Side-chain replacements in a minibinder against a TetR-family regulator

A protein surface that mixes hydrophobic and charged side chains sets a binder two tasks: to cover the nonpolar patches closely, and to leave each charge with a partner or with access to water. The site studied here, on a TetR-family transcriptional regulator from Actinomycetes, posed both. It was mostly helical, with leucines, alanines and aromatic rings lying among arginines and aspartates. Nothing was measured at the bench; all structures and effects on binding were computed.

Target sequence: MTAGRPQEARVTTVILDAVLSELAEHGFGSMTVDGVAKRAGAGKGAIYRRWPSKIEMTAAAMRTLALPEGAAPDTGSLYGDVLALLADVNRWIGDERMRRLYPDLLAEAQRNPVLAEALMDTVGTPRRARARDILDRAATRGELAPGADSELLVDAMGALVFWRLIALFRPVTSEYLDRVARAICAFARTGPV

Starting binder sequence: SSAEERLRRLKRLVRSSGDEELAEEAFFAIAYFDPDIRRLRGVKFSKSSISEFMREFREVLSE

Here is the predicted structure of the unmutated complex.
């Protein structure tokens, strides 16, 4: 068992890359385990041994695209930190394959909790963690009004990038990111009053 | 409920914003990704529902 672990990981990597390719080419609804098997050069048995369903296989493939680990930006201001975080997320989603994959998977995630969790794991959770770190530092610097709703601010940062690009199909430009960063700062100064 | 409170805060944020277009986008985006808020309005998942969602929640925003 231990001696086969590098080979098992390599086969898993090949299969998951085939999943991403099939998703990008055909979309979630048309993708099949047979198509993935053919592209990967793997047997369906190897696929089903790893993932019991198309949903779980897709979720695993999505997790290979996760936002890279790293520290939250620390530029000395809320504005600078938010702008840097949003630029990182925009660079991550700006990949052509990601742009083709995400709208279809987002729609499917609305009815499939396994895919919803994978979507959250891919970018949601790591982006939210970094956003919380940013807001904690901003609070220390006095950039948040007392009682500011930090979870709503965290939500707004992520949602505005993904919604515009993936749901509305409108460009996320540097000017747009500046607008978002400025709005987050303004929201941060607005207490629950 | 927590979802009712979040909706109230979100509507207040939108109404106090100086950038109305961006605030409206934030309202739709946050509400869309929050299943508890969607459940309050009885919005059911559908195959292609973003247009339908926006139509429904534009009324919620104006309340």
């Amino acid at each position: 068992m231990t001696a086969g672990r590098p080979q098992e990981a390599r086969v898993t990597t090949v299969i998951l890359d085939a999943v991403l390719s099939e998703l990008a080419e055909h979309g979630f609804g048309s993708m099949t385990v047979d198509g993935v098997a053919k592209r990967a050069g793997a047997g369906k048995g190897a696929i089903y041994r790893r993932w019991p369903s198309k949903i779980e296989m897709t979720a695993a493939a999505m997790r290979t695209l996760a936002l890279p680990e790293g520290a939250a930006p620390d530029t000395g201001s809320l504005y600078g930190d938010v702008l840097a975080l949003l630029a990182d997320v925009n660079r991550w989603i700006g990949d052509e394959r990601m742009r083709r994959l995400y709208p279809d998977l987002l729609a499917e995630a609305q009815r499939n909790p396994v895919l919803a969790e994978a979507l959250m794991d891919t970018v949601g959770t790591p982006r939210r963690a970094r956003a919380r770190d940013i807001l904690d530092r901003a609070a220390t610097r006095g950039e948040l009004a007392p009682g500011a709703d930090s979870e709503l601010l965290v939500d707004a940062m992520g949602a505005l990038v993904f919604w515009r690009l993936i749901a509305l199909f409108r460009p996320v430009t540097s000017e747009y990111l500046d607008r978002v960063a400025r709005a987050i700062c303004a929201f941060a100064r607005t207490g629950p009053v | 409920s927590s979802a009712e409170e979040r909706l109230r805060r979100l509507k207040r944020l939108v109404r106090s914003s100086g950038d109305e277009e961006l605030a409206e986008e934030a309202f739709f985006a946050i509400a869309y990704f929050d299943p508890d808020i969607r459940r309050l309005r009885g919005v059911k998942f559908s195959k292609s529902s973003i247009s339908e969602f926006m139509r429904e929640f534009r009324e919620v925003l104006s309340e």

The binder had 63 residues, and every residue numbered above 100 in what follows belongs to the target. In each trial, a script made one or more replacements in the parent, meaning the best design up to that point, and the variant was compared with that parent.

1. For L13M, the model's output was greatly improved binding to the target. In the binder's first helix, L13 had rested against target F187. Methionine kept that contact and also reached L152 and L153, probably because its longer, unbranched chain could thread between the hydrophobic groups. Nearby, binder V14 gained a contact with F187, R12 met T190, and S16 formed a hydrogen bond to T190, although L22 lost touch with L160. The variant became the parent.

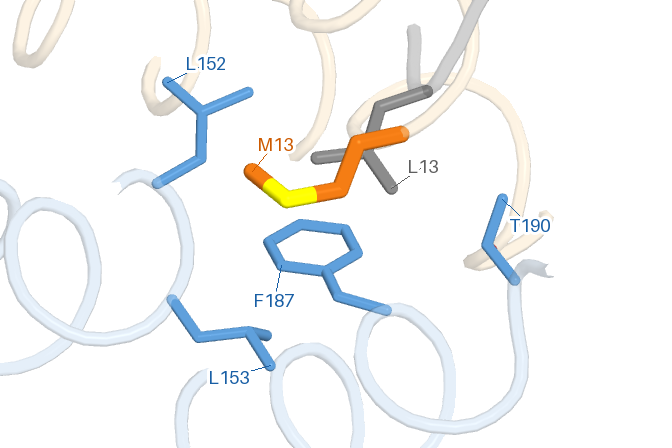
L13M beside target L152, L153, F187 and T190, with the old side chain in gray, the new one in orange and target residues in blue. Only one of the repeated predictions is pictured each time, with dashes for its possible hydrogen bonds; the text goes by what most predictions agree on, which may be fewer bonds.

2. When L10F, A29T and F45W were applied together, predicted binding went down sharply. In the parent, L10 in the first helix had touched target L152, A29 in the second helix had sat against A159, L160 and W163, and the loop residue F45 had covered L106, A107 and Q110. The variant could not be placed reliably, so its contacts were unknown. All three side chains had grown, which made crowding plausible, but no single one could be blamed. The parent was kept.

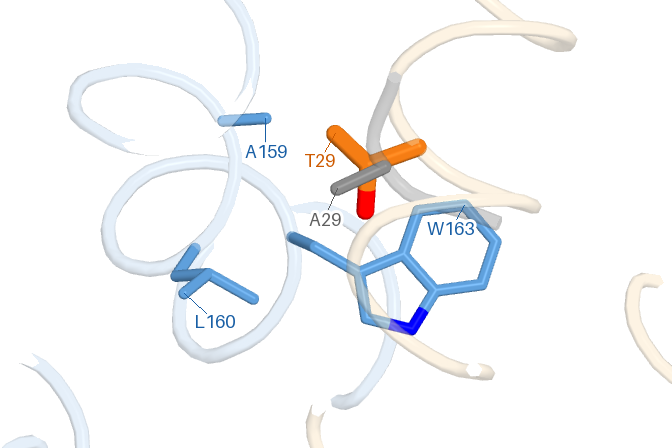
A29T with target A159, L160 and W163.

3. What S16N produced, in the prediction, was weaker binding. Serine at this first-helix position had both touched target T190 and hydrogen-bonded to it, whereas asparagine only touched it. The longer amide presumably could not match the geometry of the small hydroxyl. Binder L10, R12 and V14 also lost contacts along the same helix, while L22 and A23 gained contacts with L160 and F187, respectively. Serine stayed.

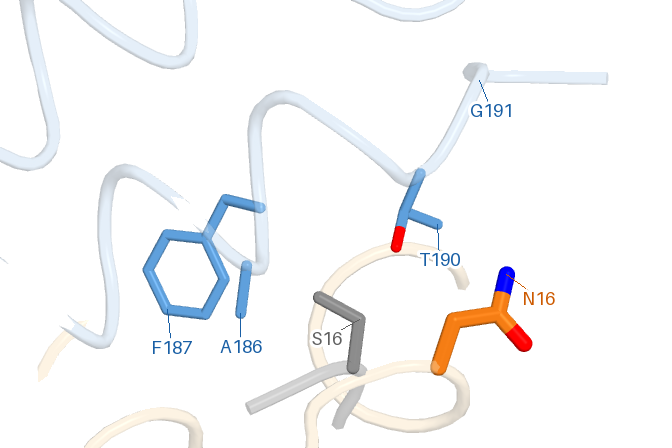
S16N with target A186, F187, T190 and G191.

4. The entry for R9F was a predicted regression from the parent. R9, in the first helix, had formed a salt bridge with target D149. Phenylalanine lay against D149, L152, T190, G191 and P192, but offered the carboxylate no opposite charge, and binder V14, S17 and F45 lost contacts as well. The ring's wider footprint apparently did not repay these losses, and arginine was retained.

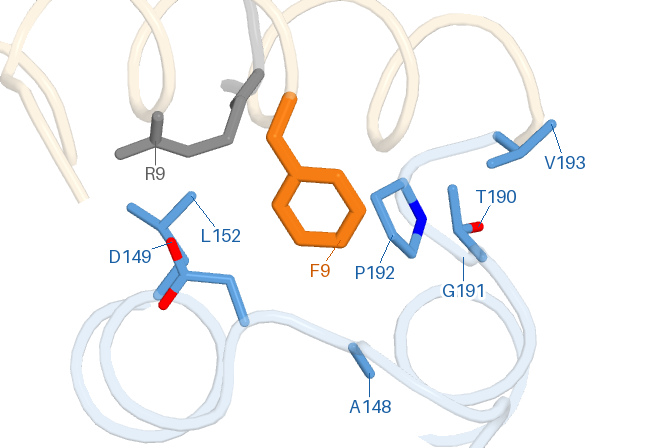
R9F with target D149, L152, T190, G191 and P192.

5. Introducing L10K, E21D and A26M gave a steep decline in modelled binding. Lysine at position 10 gave up leucine's contact with target L152 and found no steady substitute. In the second helix, E21 had formed salt bridges with R170 and R179, but the shorter aspartate only grazed R179. Methionine at 26 kept alanine's contacts with L160 and F187 and added A183. Among other shifts, the bridge from binder R9 to D149 disappeared. Lost charge pairing and lost hydrophobic cover could both have contributed, but their effects were not separated. None of the three was kept.

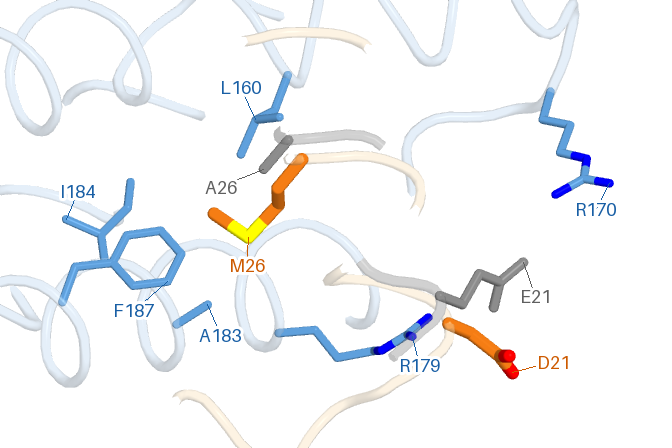
A26M and E21D with target L160, R170, R179, A183 and F187.

6. For F45H, the model returned essentially unaltered binding. In the binder's loop, histidine exchanged phenylalanine's packing against target L106, A107 and Q110 for a hydrogen bond to Q110. Binder R38 lost its own hydrogen bond to Q110, and E21 lost its bridge to R170. The even result suggested that position 45 did not need a large hydrophobic ring. The parent stood, with F45 in place.

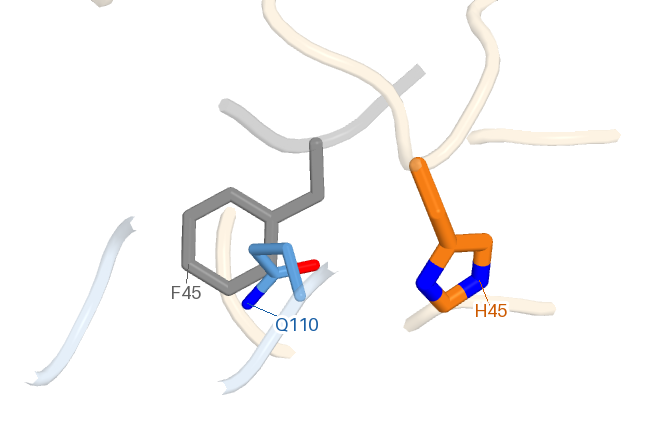
F45H beside target Q110, with the old binder laid onto the new pose.

7. When A29G was applied to the binder, predicted binding went up. Alanine's methyl group had pressed against target A159, L160 and W163, while glycine merely brushed A159 and W163. The hydrogen bond from binder R38 to Q110 was also lost, so the contacts did not explain the gain. Glycine usually costs a helix some stability, but here the missing methyl may have let the second helix sit more comfortably against the target. A29G joined L13M in the parent.

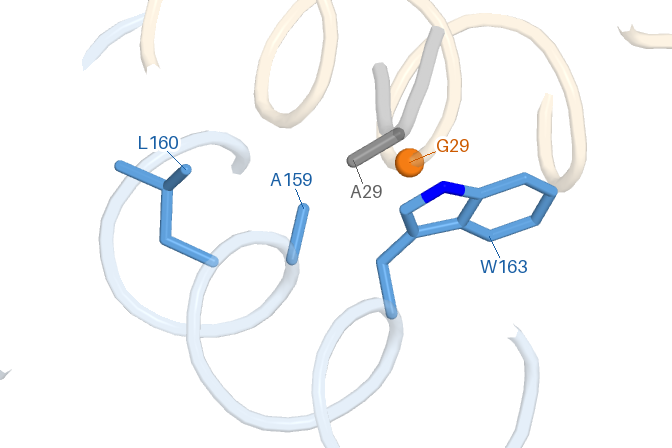
A29G with target A159, L160 and W163.

8. What D19W, L22Y and E25V produced together was far weaker computed binding. The loop residue D19 had paired with target R179. In the second helix, L22 had nestled against Y176, R179 and V180, and E25 had bridged R164 and R170 while hydrogen-bonding to Y176. No trustworthy arrangement of the new complex emerged. Removing two acids opposite a cluster of arginines was one likely cause and enlarging L22 another, but the trial could not distinguish them. All three were discarded.

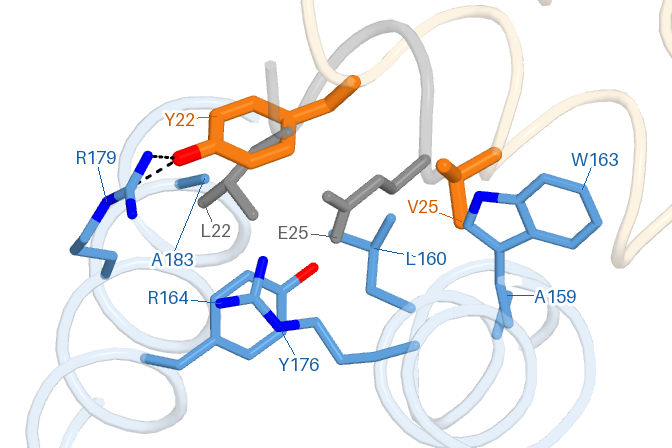
E25V and L22Y with target L160, W163, R164, Y176 and R179.

9. K44D, F45L and M54K went down as a predicted improvement on the parent. Loop position 44 made no lasting target contact as either lysine or aspartate. Leucine at 45 kept Q110 but released L106 and A107, and lysine at 54, in the fourth helix, kept W163 but released L168. Elsewhere, binder Y32 gained I166 and F33 gained Q110 and A159, while S17 lost A183. Better seating of those two aromatic rings may have been the benefit, though no one replacement could be credited. All three were carried forward.

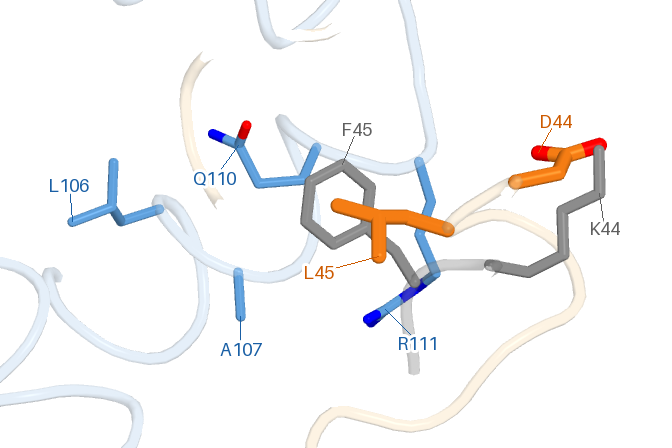
F45L and K44D with target L106, A107, Q110 and R111.

10. Introducing S17A, L22A and K54R brought a large decline in expected binding. S17 in the first helix had touched target F187, K54 had lain against W163, and L22 had filled the space among L160, Y176, R179, V180 and A183. The variant's position on the target was too uncertain to read. Cutting leucine back to alanine could have left a hydrophobic cavity, but the other two replacements might also have mattered. The parent was unchanged.

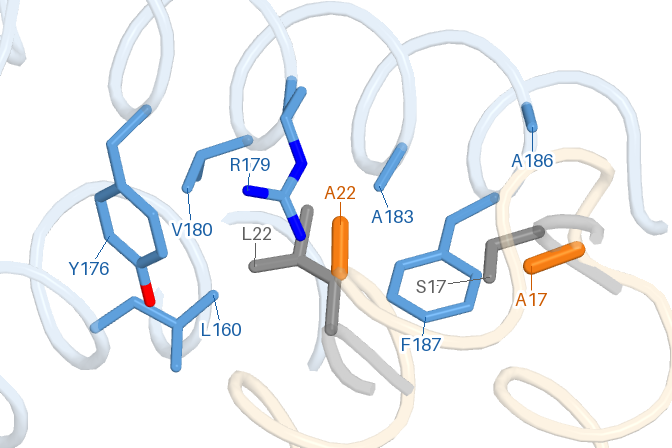
L22A and S17A with target L160, Y176, R179, V180, A183 and F187.

11. For F27L, the model reported impaired binding. Neither side chain at this second-helix position touched the target steadily, so direct contacts offered no explanation. Binder F33 lost its contact with W163, while I50 gained one with I166. Possibly the phenylalanine supported the binder's own fold and so helped to position its interface residues. F27 was kept.

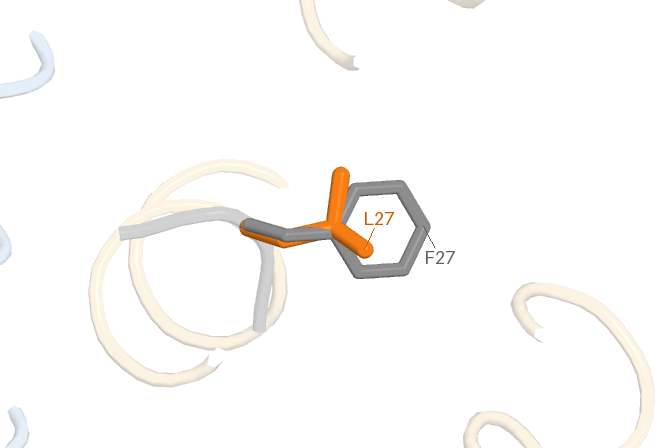
F27L, with no target residue close enough to be drawn.

12. When A26R was applied, predicted binding fell a long way. A26, in the second helix, had tucked its methyl group against target L160 and F187. The arginine variant had no dependable placement. A long, charged side chain probably fitted poorly in this nonpolar spot, where it would have had to shed water without finding an acidic partner. Alanine remained.

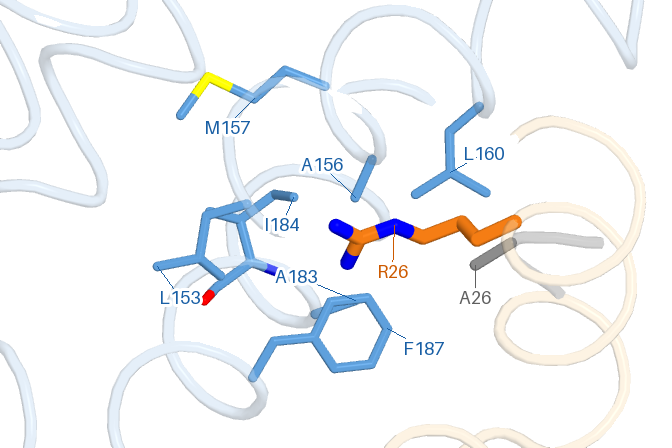
A26R laid onto the earlier design's pose, with target L153, A156, L160, A183 and F187.

13. What E24Q produced was about the same predicted binding. Position 24 lay in the second helix and had no steady target contact as either acid or amide. Binder S16 lost a hydrogen bond to the backbone of target A186, with little apparent consequence. Unlike its neighbours E21 and E25, this glutamate had no salt bridge to the target, which likely made its charge dispensable. The replacement was not adopted.

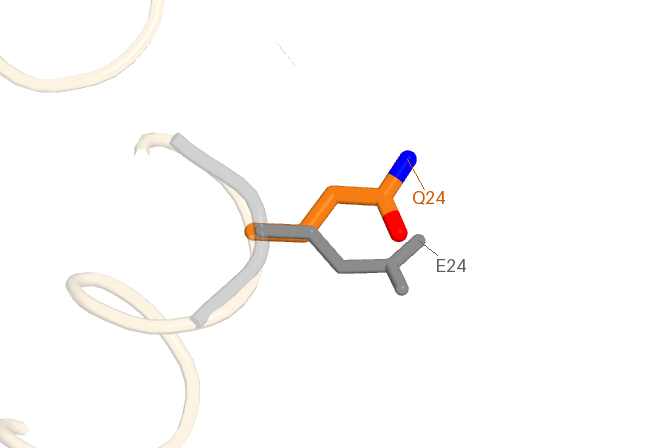
E24Q, with no target residue near enough to be shown.

14. The entry for R12W showed no appreciable predicted change from the parent. In the first helix, R12 had hydrogen-bonded to the backbone of target G191 and P192 and leaned on P192 and V193. Tryptophan kept the bond to G191 and lay against T190 and V193. Both side chains offer a hydrogen-bond donor and a flat surface, which may be why this target loop accepted either. Arginine stayed.

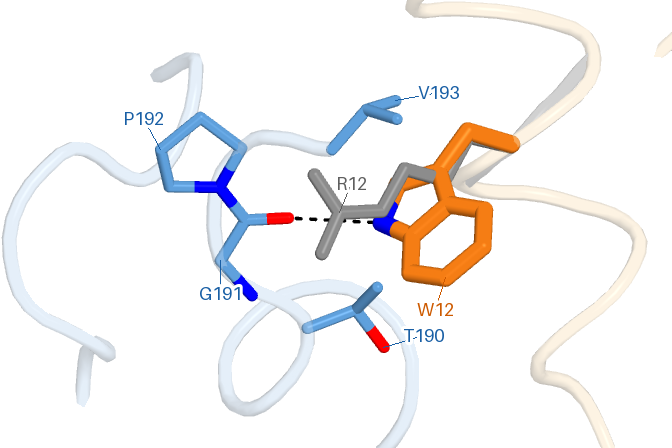
R12W with target T190, G191, P192 and V193.

15. Introducing L22H gave a severe decline in modelled binding. Leucine had joined the second helix to target L160, Y176, R179, V180 and A183, and with histidine the model could not settle on a credible complex. A flat, polar ring probably matched this largely hydrophobic pocket badly. Because it was made alone, the replacement implicated position 22 directly, as the combinations containing L22Y and L22A could not. Leucine was retained.

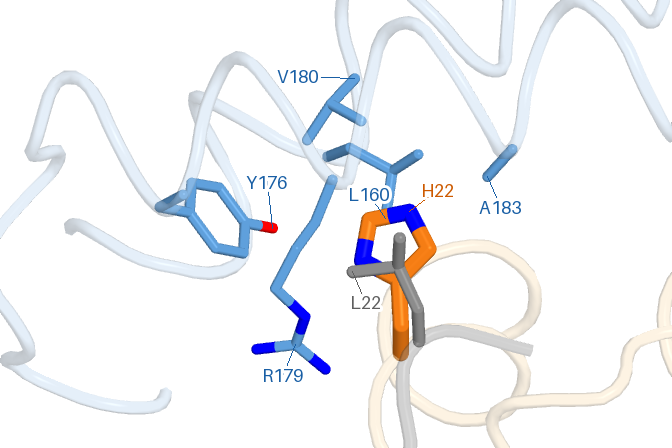
L22H laid onto the earlier design's pose, with target L160, Y176, R179, V180 and A183.

The best design overall came from trial 9 and carried L13M, A29G, K44D, F45L and M54K. It was predicted to bind far better than the starting binder, and its interface was modelled with confidence.

Final binder sequence: SSAEERLRRLKRMVRSSGDEELAEEAFFGIAYFDPDIRRLRGVDLSKSSISEFKREFREVLSE

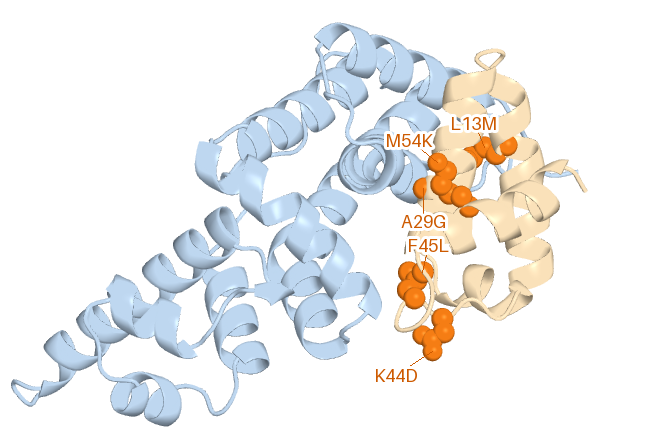
The whole final complex, with the target in pale blue, the binder in pale orange and the side chains that differ from the start as orange spheres.

The predictions favored hydrophobic side chains matched to the space available: a flexible methionine at binder position 13 to reach target L152, L153 and F187, and leucine at 22 for the pocket around L160, Y176 and V180. Where the second helix passed close to the target, they favored small residues, alanine at 26 and glycine at 29. Binder F28, Y32, F33 and F53 gathered around target W163 in the final model, although none of these rings was varied.

Among polar residues, the predictions favored arginine at 9 opposite target D149 and serine at 16 beside T190. The acids at 19, 21 and 25 paired with the cluster of R164, R170 and R179 and appeared worth keeping, though they were only replaced in combinations. Positions 12, 24 and 45 allowed some latitude. The replacements to avoid, by these predictions, were a polar ring at 22, a long charged side chain at 26, and those that gave up the salt bridge at 9, the hydroxyl at 16 or the aromatic ring at 27, even though that ring made no steady contact with the target.